Engineer: A methionine on one target helix touches both helices of this 64-residue minibinder. The target is a Tox-REase-2 domain-containing protein from Streptomyces.

Target sequence: MYQMRVAGYPERQVPLPAAATGKSGKRLMVDGMRRVDGYAIEAKHVRDPGKCATYRSIDRVNKTLGTPPKLDKNGAVKFDPHRDGMYRGDASELARYRAALADPRNDEIRGFEIITNDKPAAPYWQSMMAMSEVNGNARYVP

Starting binder: SGKEIYEGLEAVYKRKEKRYLEKKASGASKALVKKMKDILNLQEPFINYFKAMGELEEAYERKQ

Structure prediction before any mutation:
Amino acid sequence: MYQMRVAGYPERQVPLPAAATGKSGKRLMVDGMRRVDGYAIEAKHVRDPGKCATYRSIDRVNKTLGTPPKLDKNGAVKFDPHRDGMYRGDASELARYRAALADPRNDEIRGFEIITNDKPAAPYWQSMMAMSEVNGNARYVP
Amino acid sequence: SGKEIYEGLEAVYKRKEKRYLEKKASGASKALVKKMKDILNLQEPFINYFKAMGELEEAYERKQ
């Protein structure tokens, strides 16, 4: 399995603060832990990379976010499946990573590394991590 | 609101832009400088989008 190959260690649960989850005692599953530098490893595997359109790429971000936002008649922003489903969902996941890094119970975790087999997605994840202030890197590993 | 999201994203961008300029001026490796610049460039569509969202939301509220 891709995550075992690139993460190197068994999956590990780490605690999350209640403020991030709305409930105490919740935990985050990380795909691996690299002991030498204290990085938690998250594998982002895409089935058939290069054969399917990726929405996690600079080109698709520019297409999606290059269309101006619109309001409905009630003043709410109209739903967009990539912005509101995918990109916001990814940001929410990264907010949980940041919360885990800020929790003193996780002081052995110094950052996250996101590893993907989808080459265009690595720059996407790097940018999302930067915007979310999650310490670490994203990189492509086939 | 879009304005609040934009302001948060702009603050992060400015902090990272400052670090990018410091590393570039200090003679950091070309690979590091390029990576930092690429990250800044990747953030711009998000910033611009939420800025436009906030402006649209404000215009709607003025019509109320």
């Amino acid at each position: 399995m891709y995550q075992m190959r690139v993460a190197g260690y068994p999956e590990r649960q780490v605690p999350l603060p209640a403020a991030a989850t709305g409930k105490s005692g919740k935990r985050l599953m990380v795909d691996g832990m690299r002991r030498v530098d204290g990085y938690a490893i998250e594998a982002k595997h895409v089935r058939d990379p290069g054969k399917c359109a990726t929405y996690r790429s600079i080109d698709r971000v520019n297409k999606t976010l290059g269309t101006p936002p619109k309001l409905d008649k009630n003043g709410a922003v109209k739903f967009d499946p990539h912005r509101d489903g995918m990109y916001r969902g990814d940001a929410s996941e990264l907010a949980r990573y940041r919360a885990a890094l800020a929790d003193p119970r996780n002081d052995e975790i110094r950052g996250f590394e996101i590893i993907t087999n989808d080459k265009p997605a690595a720059p996407y994840w790097q940018s999302m991590m930067a915007m979310s202030e999650v310490n670490g890197n994203a990189r492509y590993v086939p | 609101s879009g304005k609040e999201i934009y302001e948060g994203l702009e603050a992060v961008y400015k902090r990272k832009e400052k670090r990018y300029l410091e590393k570039k001026a200090s003679g950091a490796s070309k690979a590091l400088v390029k990576k930092m610049k690429d990250i800044l460039n990747l953030q711009e569509p998000f910033i611009n989008y939420f800025k436009a969202m906030g402006e649209l939301e404000e215009a709607y509220e003025r019509k109320q």

Analyst: That is target M131, which meets binder L9, Q43 and F46. All structures and rankings here come from a computational model's assessment of the interface, not from measurement.

Engineer: Each variant is compared with the parent, the best design so far. Binder L42, on helix 2, touches target I58, P123 and S127. What does L42->F do?

Analyst: It ranks far higher and becomes the parent. F42 keeps I58 and S127, leaves P123, and reaches target V61, M128 and M131. The larger ring probably fills a hydrophobic space between target helices.

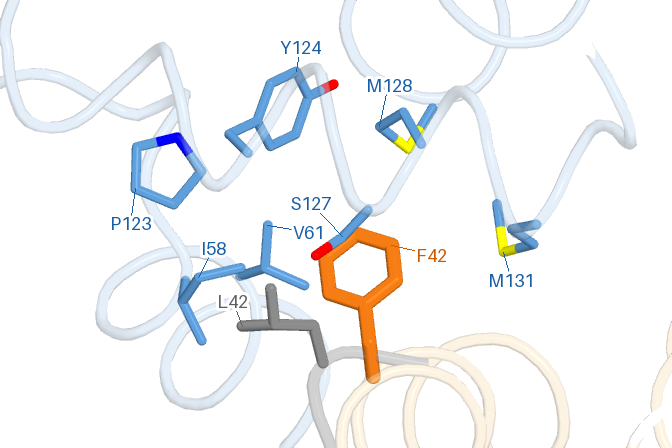
L42->F, with the old side chain gray, the new one orange, and target residues including I58, V61, M128 and M131 blue. These views use one predicted model apiece and draw its polar contacts as dashes; the discussion ignores those that don't recur across predictions.

Engineer: Nearby, binder I39 now rests against target S127 and A130. What about I39->N with F42->Y?

Analyst: The pair ranks far lower. N39 has no lasting contact, and Y42 retains only target I58 and S127. Added polarity may suit this patch poorly, but neither replacement can be blamed alone.

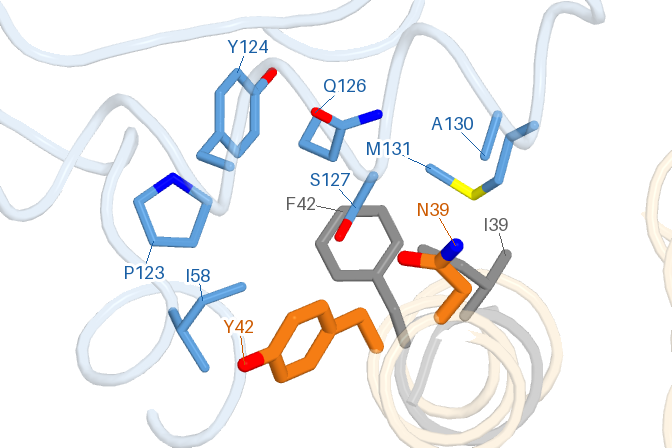
I39->N and F42->Y near target I58, S127, A130 and M131.

Engineer: Farther along helix 2, M53 touches target V77. And M53->L?

Analyst: The ranking is about level, so the parent stays. L53 touches target P69 as well as V77, while binder Y49 loses its packing against target D84. Either hydrophobic side chain seems adequate beside this loop.

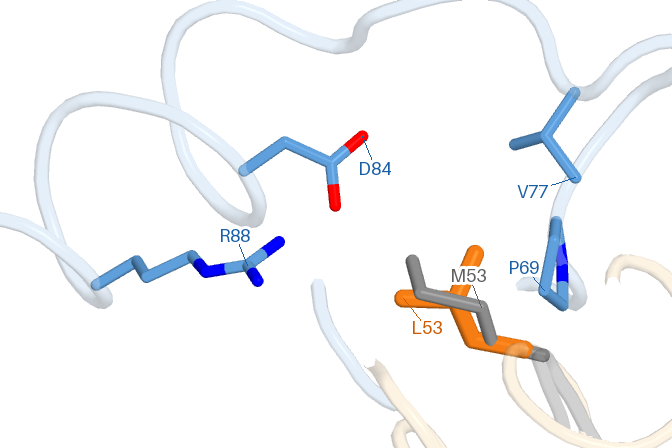
M53->L beside target P69 and V77.

Engineer: Binder P45 lies against target L65. How does P45->K fare?

Analyst: It ranks lower. K45 keeps L65 and adds target N62, and binder Y49 again loses packing with D84. A long, charged side chain may suit the leucine surface less than compact proline does.

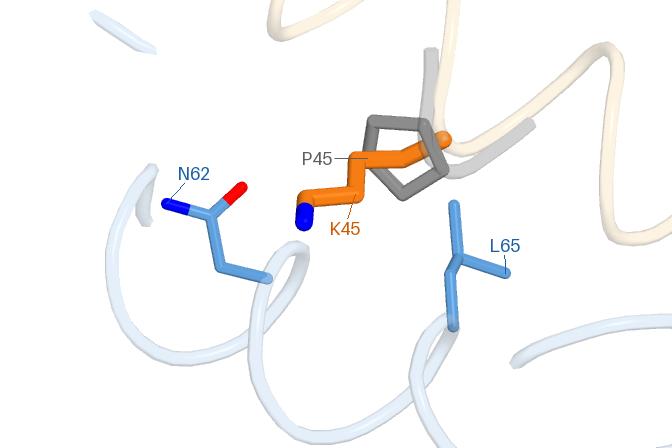
P45->K beside target N62 and L65.

Engineer: Binder Y49 touches target L65, P69, R83 and D84, hydrogen bonding to D84. Suppose Y49->M comes with F42->M, replacing the ring between the target helices?

Analyst: That variant ranks far lower. The model cannot place the binder reliably, so there are no new contacts to interpret. Removing both rings may cost too much packing.

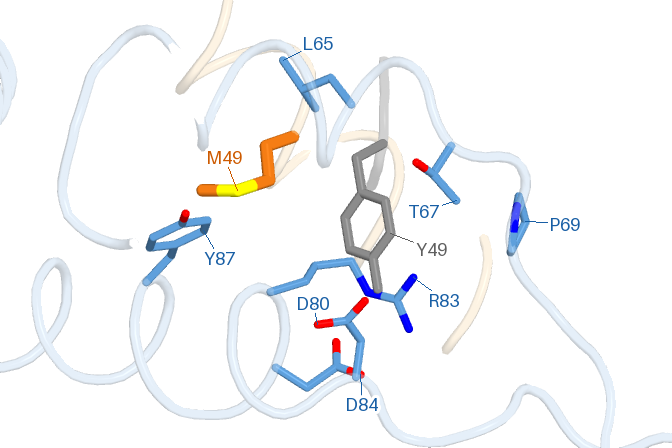
Y49->M with target L65, P69, R83 and D84.

Engineer: Binder F46 meets target V61, L65, M128 and M131. What happens with F46->Y?

Analyst: Tyrosine ranks lower. It keeps those neighbors and adds target Y87, while binder Y49 loses packing with D84. The contacts give no clear explanation, though burying a hydroxyl could be costly.

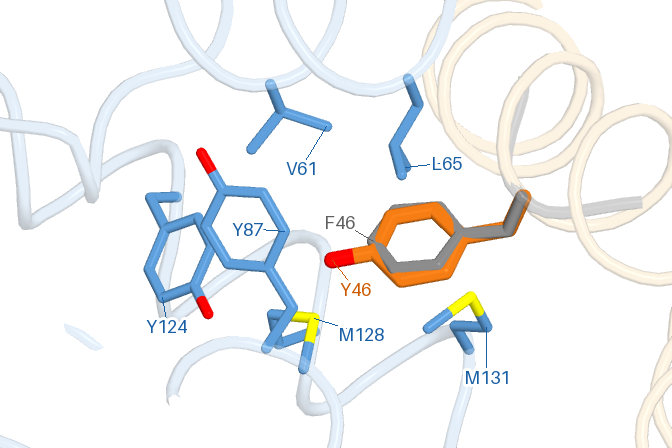
F46->Y among target V61, L65, Y87, M128 and M131.

Engineer: And F42->W, where phenylalanine touches target I58, V61, S127, M128 and M131?

Analyst: This ranks lower than the parent. W42 touches target I58, P123 and Q126 and makes a backbone hydrogen bond to S127, but gives up V61 and both methionines. Tryptophan is probably too bulky to sit where phenylalanine does.

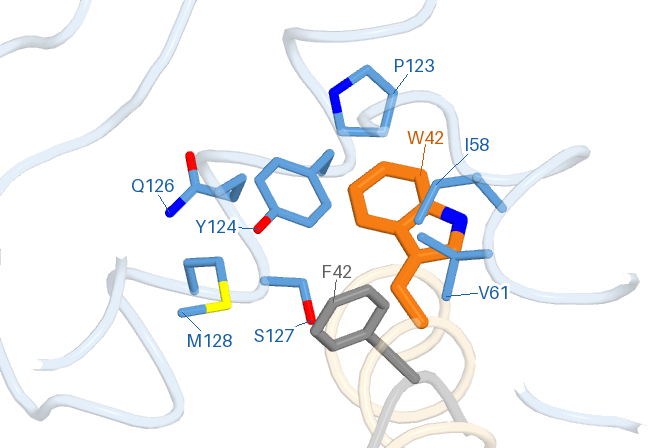
F42->W near target I58, P123, Q126 and S127.

Engineer: On helix 1, I5 touches target R88. What about I5->D with Y49->D, replacing the tyrosine bonded to target D84?

Analyst: Together they rank lower. D5 only grazes R88, and D49 keeps target L65 and R83 but loses P69 and D84. A short acid may cover this surface poorly, although the two effects are not separated.

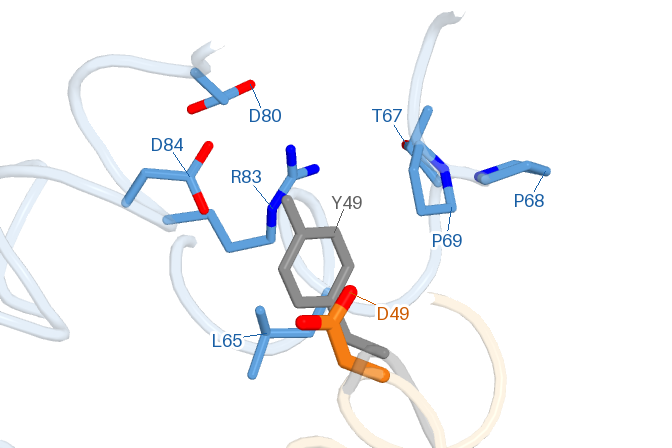
Y49->D near target L65, P69, R83 and D84.

Engineer: E55, on helix 2, makes no persistent target contact. Does E55->K matter?

Analyst: Its rank is essentially unchanged, and it is not kept. K55 also stays clear of the target, which probably explains why reversing the charge does so little.

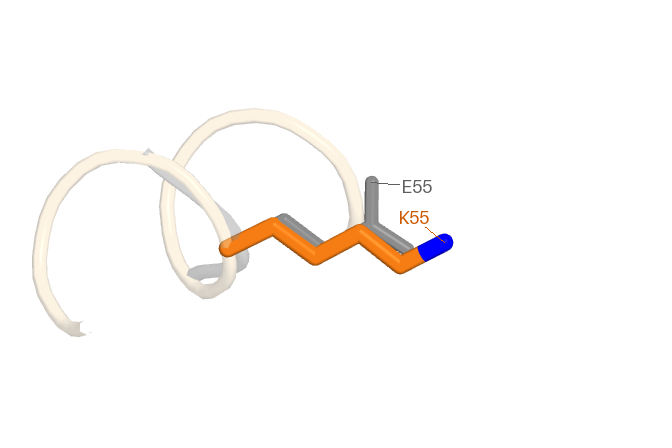
E55->K, with no target residue near enough to draw.

Engineer: Binder F50 touches target R88, and M53 still touches V77. How about F50->Y with M53->L?

Analyst: The combination ranks higher, and both replacements carry forward. Y50 brushes target L65, R83, D84 and R88, while L53 meets P69. Binder Y49 moves its hydrogen bond from target D84 to R83, and F42 gains target Y124. Since M53->L alone ranks level, the tyrosine probably contributes, alone or with the leucine. Its hydroxyl may suit this charged edge.

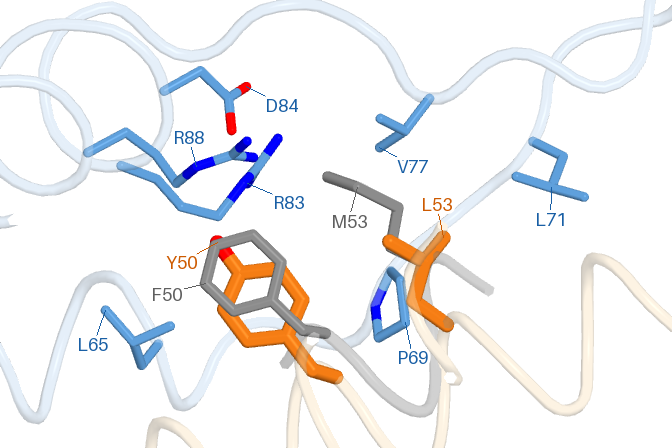
F50->Y and M53->L near target P69, R83, D84 and R88.

Engineer: With Y49 bonded to target R83 and L53 against target P69, what do Y49->K and L53->M give?

Analyst: A far lower rank. K49 hydrogen bonds to the backbone of target L65 and T67 but puts a positive charge beside R83. M53 touches target P69, V77 and R83. Repulsion and loss of the ring are plausible causes, given that methionine and leucine rank alike at 53 in the earlier parent.

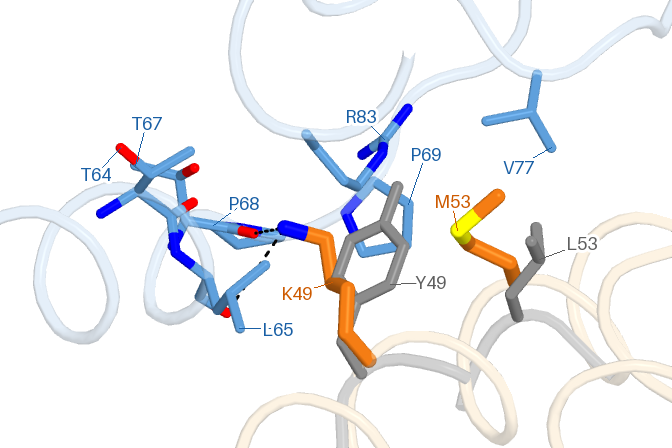
Y49->K and L53->M near target L65, T67, P69 and R83.

Engineer: Binder Q43 sits against target M131. What of Q43->M?

Analyst: Methionine ranks higher, making this the parent. M43 touches the same residue, and binder L53 gains target V77. A flexible, nonpolar chain is likely a better partner for M131 than a polar amide.

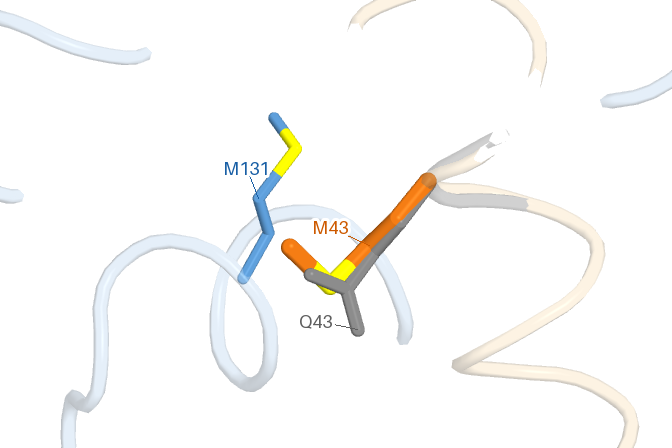
Q43->M beside target M131.

Engineer: L21, on helix 1, has no regular target partner, and K35, on helix 2, just grazes target Q126. What about L21->N with K35->Q?

Analyst: They rank about even with the parent, which stays. Neither new residue holds a contact, and binder F42 loses target Y124. Both positions appear peripheral.

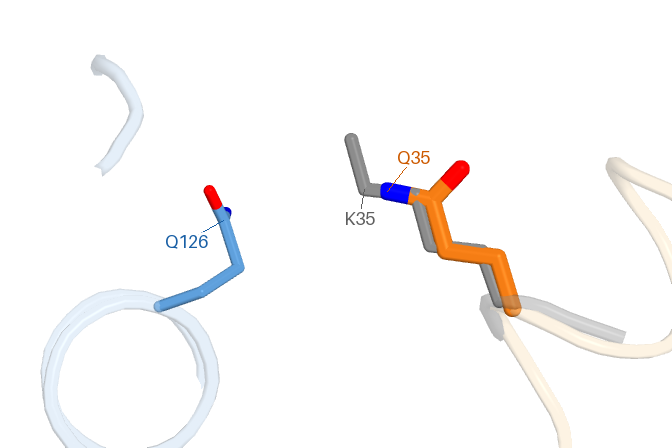
K35->Q near target Q126.

Engineer: Binder I5 now only brushes target R88. And I5->E?

Analyst: The rank hardly moves, so isoleucine remains. E5 forms a salt bridge with R88, but the attraction may merely offset the cost of taking those charges away from water.

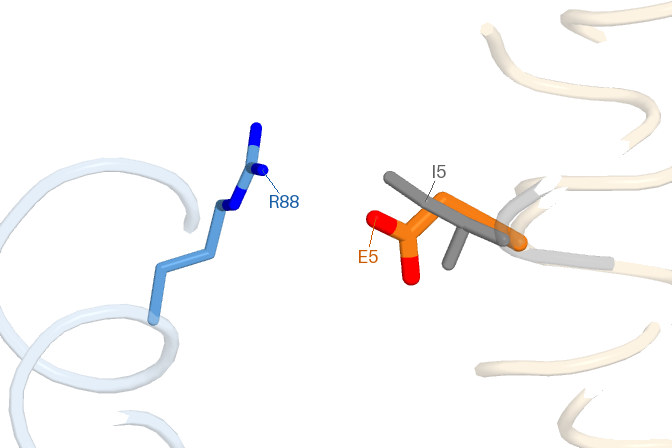
I5->E beside target R88.

Engineer: Binder F46 currently touches target V61, L65 and M131. How does F46->W compare?

Analyst: It ranks about the same and is not carried forward. W46 adds target Y87 and M128, while binder F42 loses Y124 and binder P45 loses L65. The gains and losses may cancel.

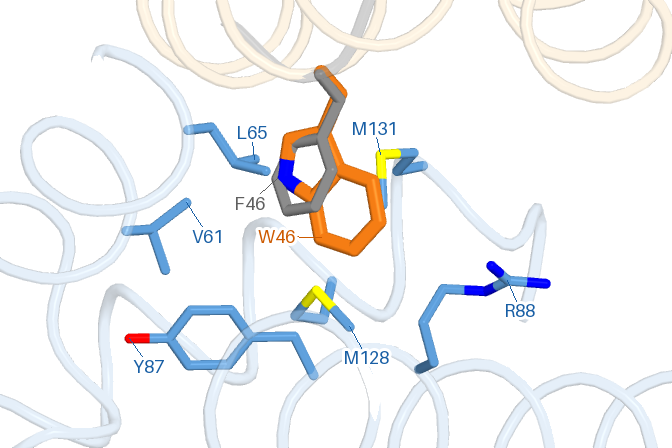
F46->W among target V61, L65, Y87, M128 and M131.

Engineer: Binder M43 touches target M131, and L56 lies against target P69 and L71. What about M43->Y with L56->F?

Analyst: This pair ranks far lower. F56 keeps the same partners, and Y43 adds a hydrogen bond to the M131 backbone. On helix 1, however, V12 loses target E133 and K16 loses target A130. Extra bulk may displace that helix, though neither replacement is isolated.

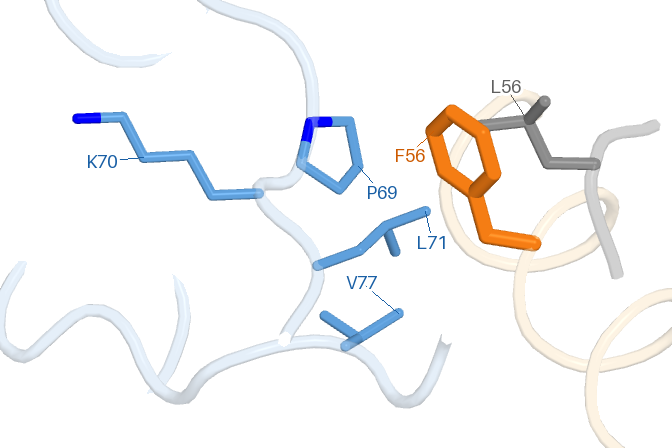
L56->F near target P69, K70, L71 and V77.

Engineer: Binder R15 forms a salt bridge with target E133. Suppose R15->H accompanies M43->Y beside M131?

Analyst: Again the variant ranks far lower. H15 loses the salt bridge, Y43 bonds to the M131 backbone, and binder K16 loses target A130. That recurring loss casts suspicion on Y43, but the missing salt bridge may matter too.

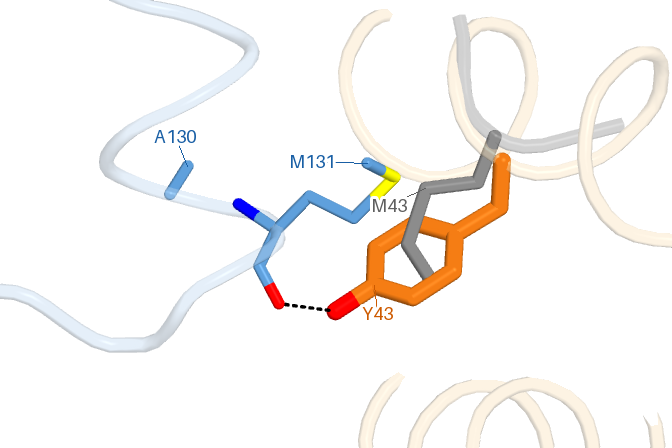
M43->Y beside target A130 and M131.

Engineer: Which design leads overall?

Analyst: The one carrying L42->F, Q43->M, F50->Y and M53->L. It ranks far higher than the start, and its interface is predicted with confidence.

Final binder: SGKEIYEGLEAVYKRKEKRYLEKKASGASKALVKKMKDILNFMEPFINYYKALGELEEAYERKQ

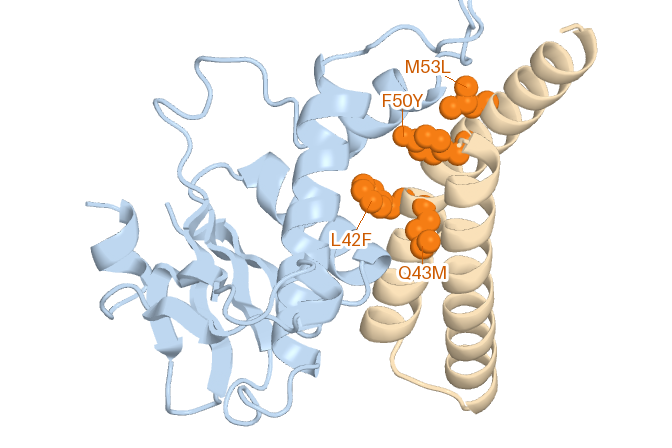
The final complex, with the target pale blue, the binder pale orange, and side chains that differ from the start as orange spheres.

Engineer: So what does this target want from a binder?

Analyst: The predictions favor a hydrophobic face on helix 2 against target I58, V61, L65, M128 and M131. That means phenylalanine at binder position 42, methionine at 43, proline over lysine at 45, and phenylalanine or tryptophan at 46. Toward the charged edge around target R83, they favor tyrosine at 49 and probably at 50. Leucine or methionine serves at 53, beside the target loop that binder L56 and Y60 also touch. On helix 1, the contacts of R15 and K16 with target E133 and A130 look worth preserving.

They disfavor tryptophan at 42 and tyrosine at 46. Paired replacements also suggest, less firmly, avoiding tyrosine at 42 or 43 and either charge at 49. An added hydrogen bond or salt bridge does not ensure stronger predicted binding, and matching each patch in size and polarity appears to count for more.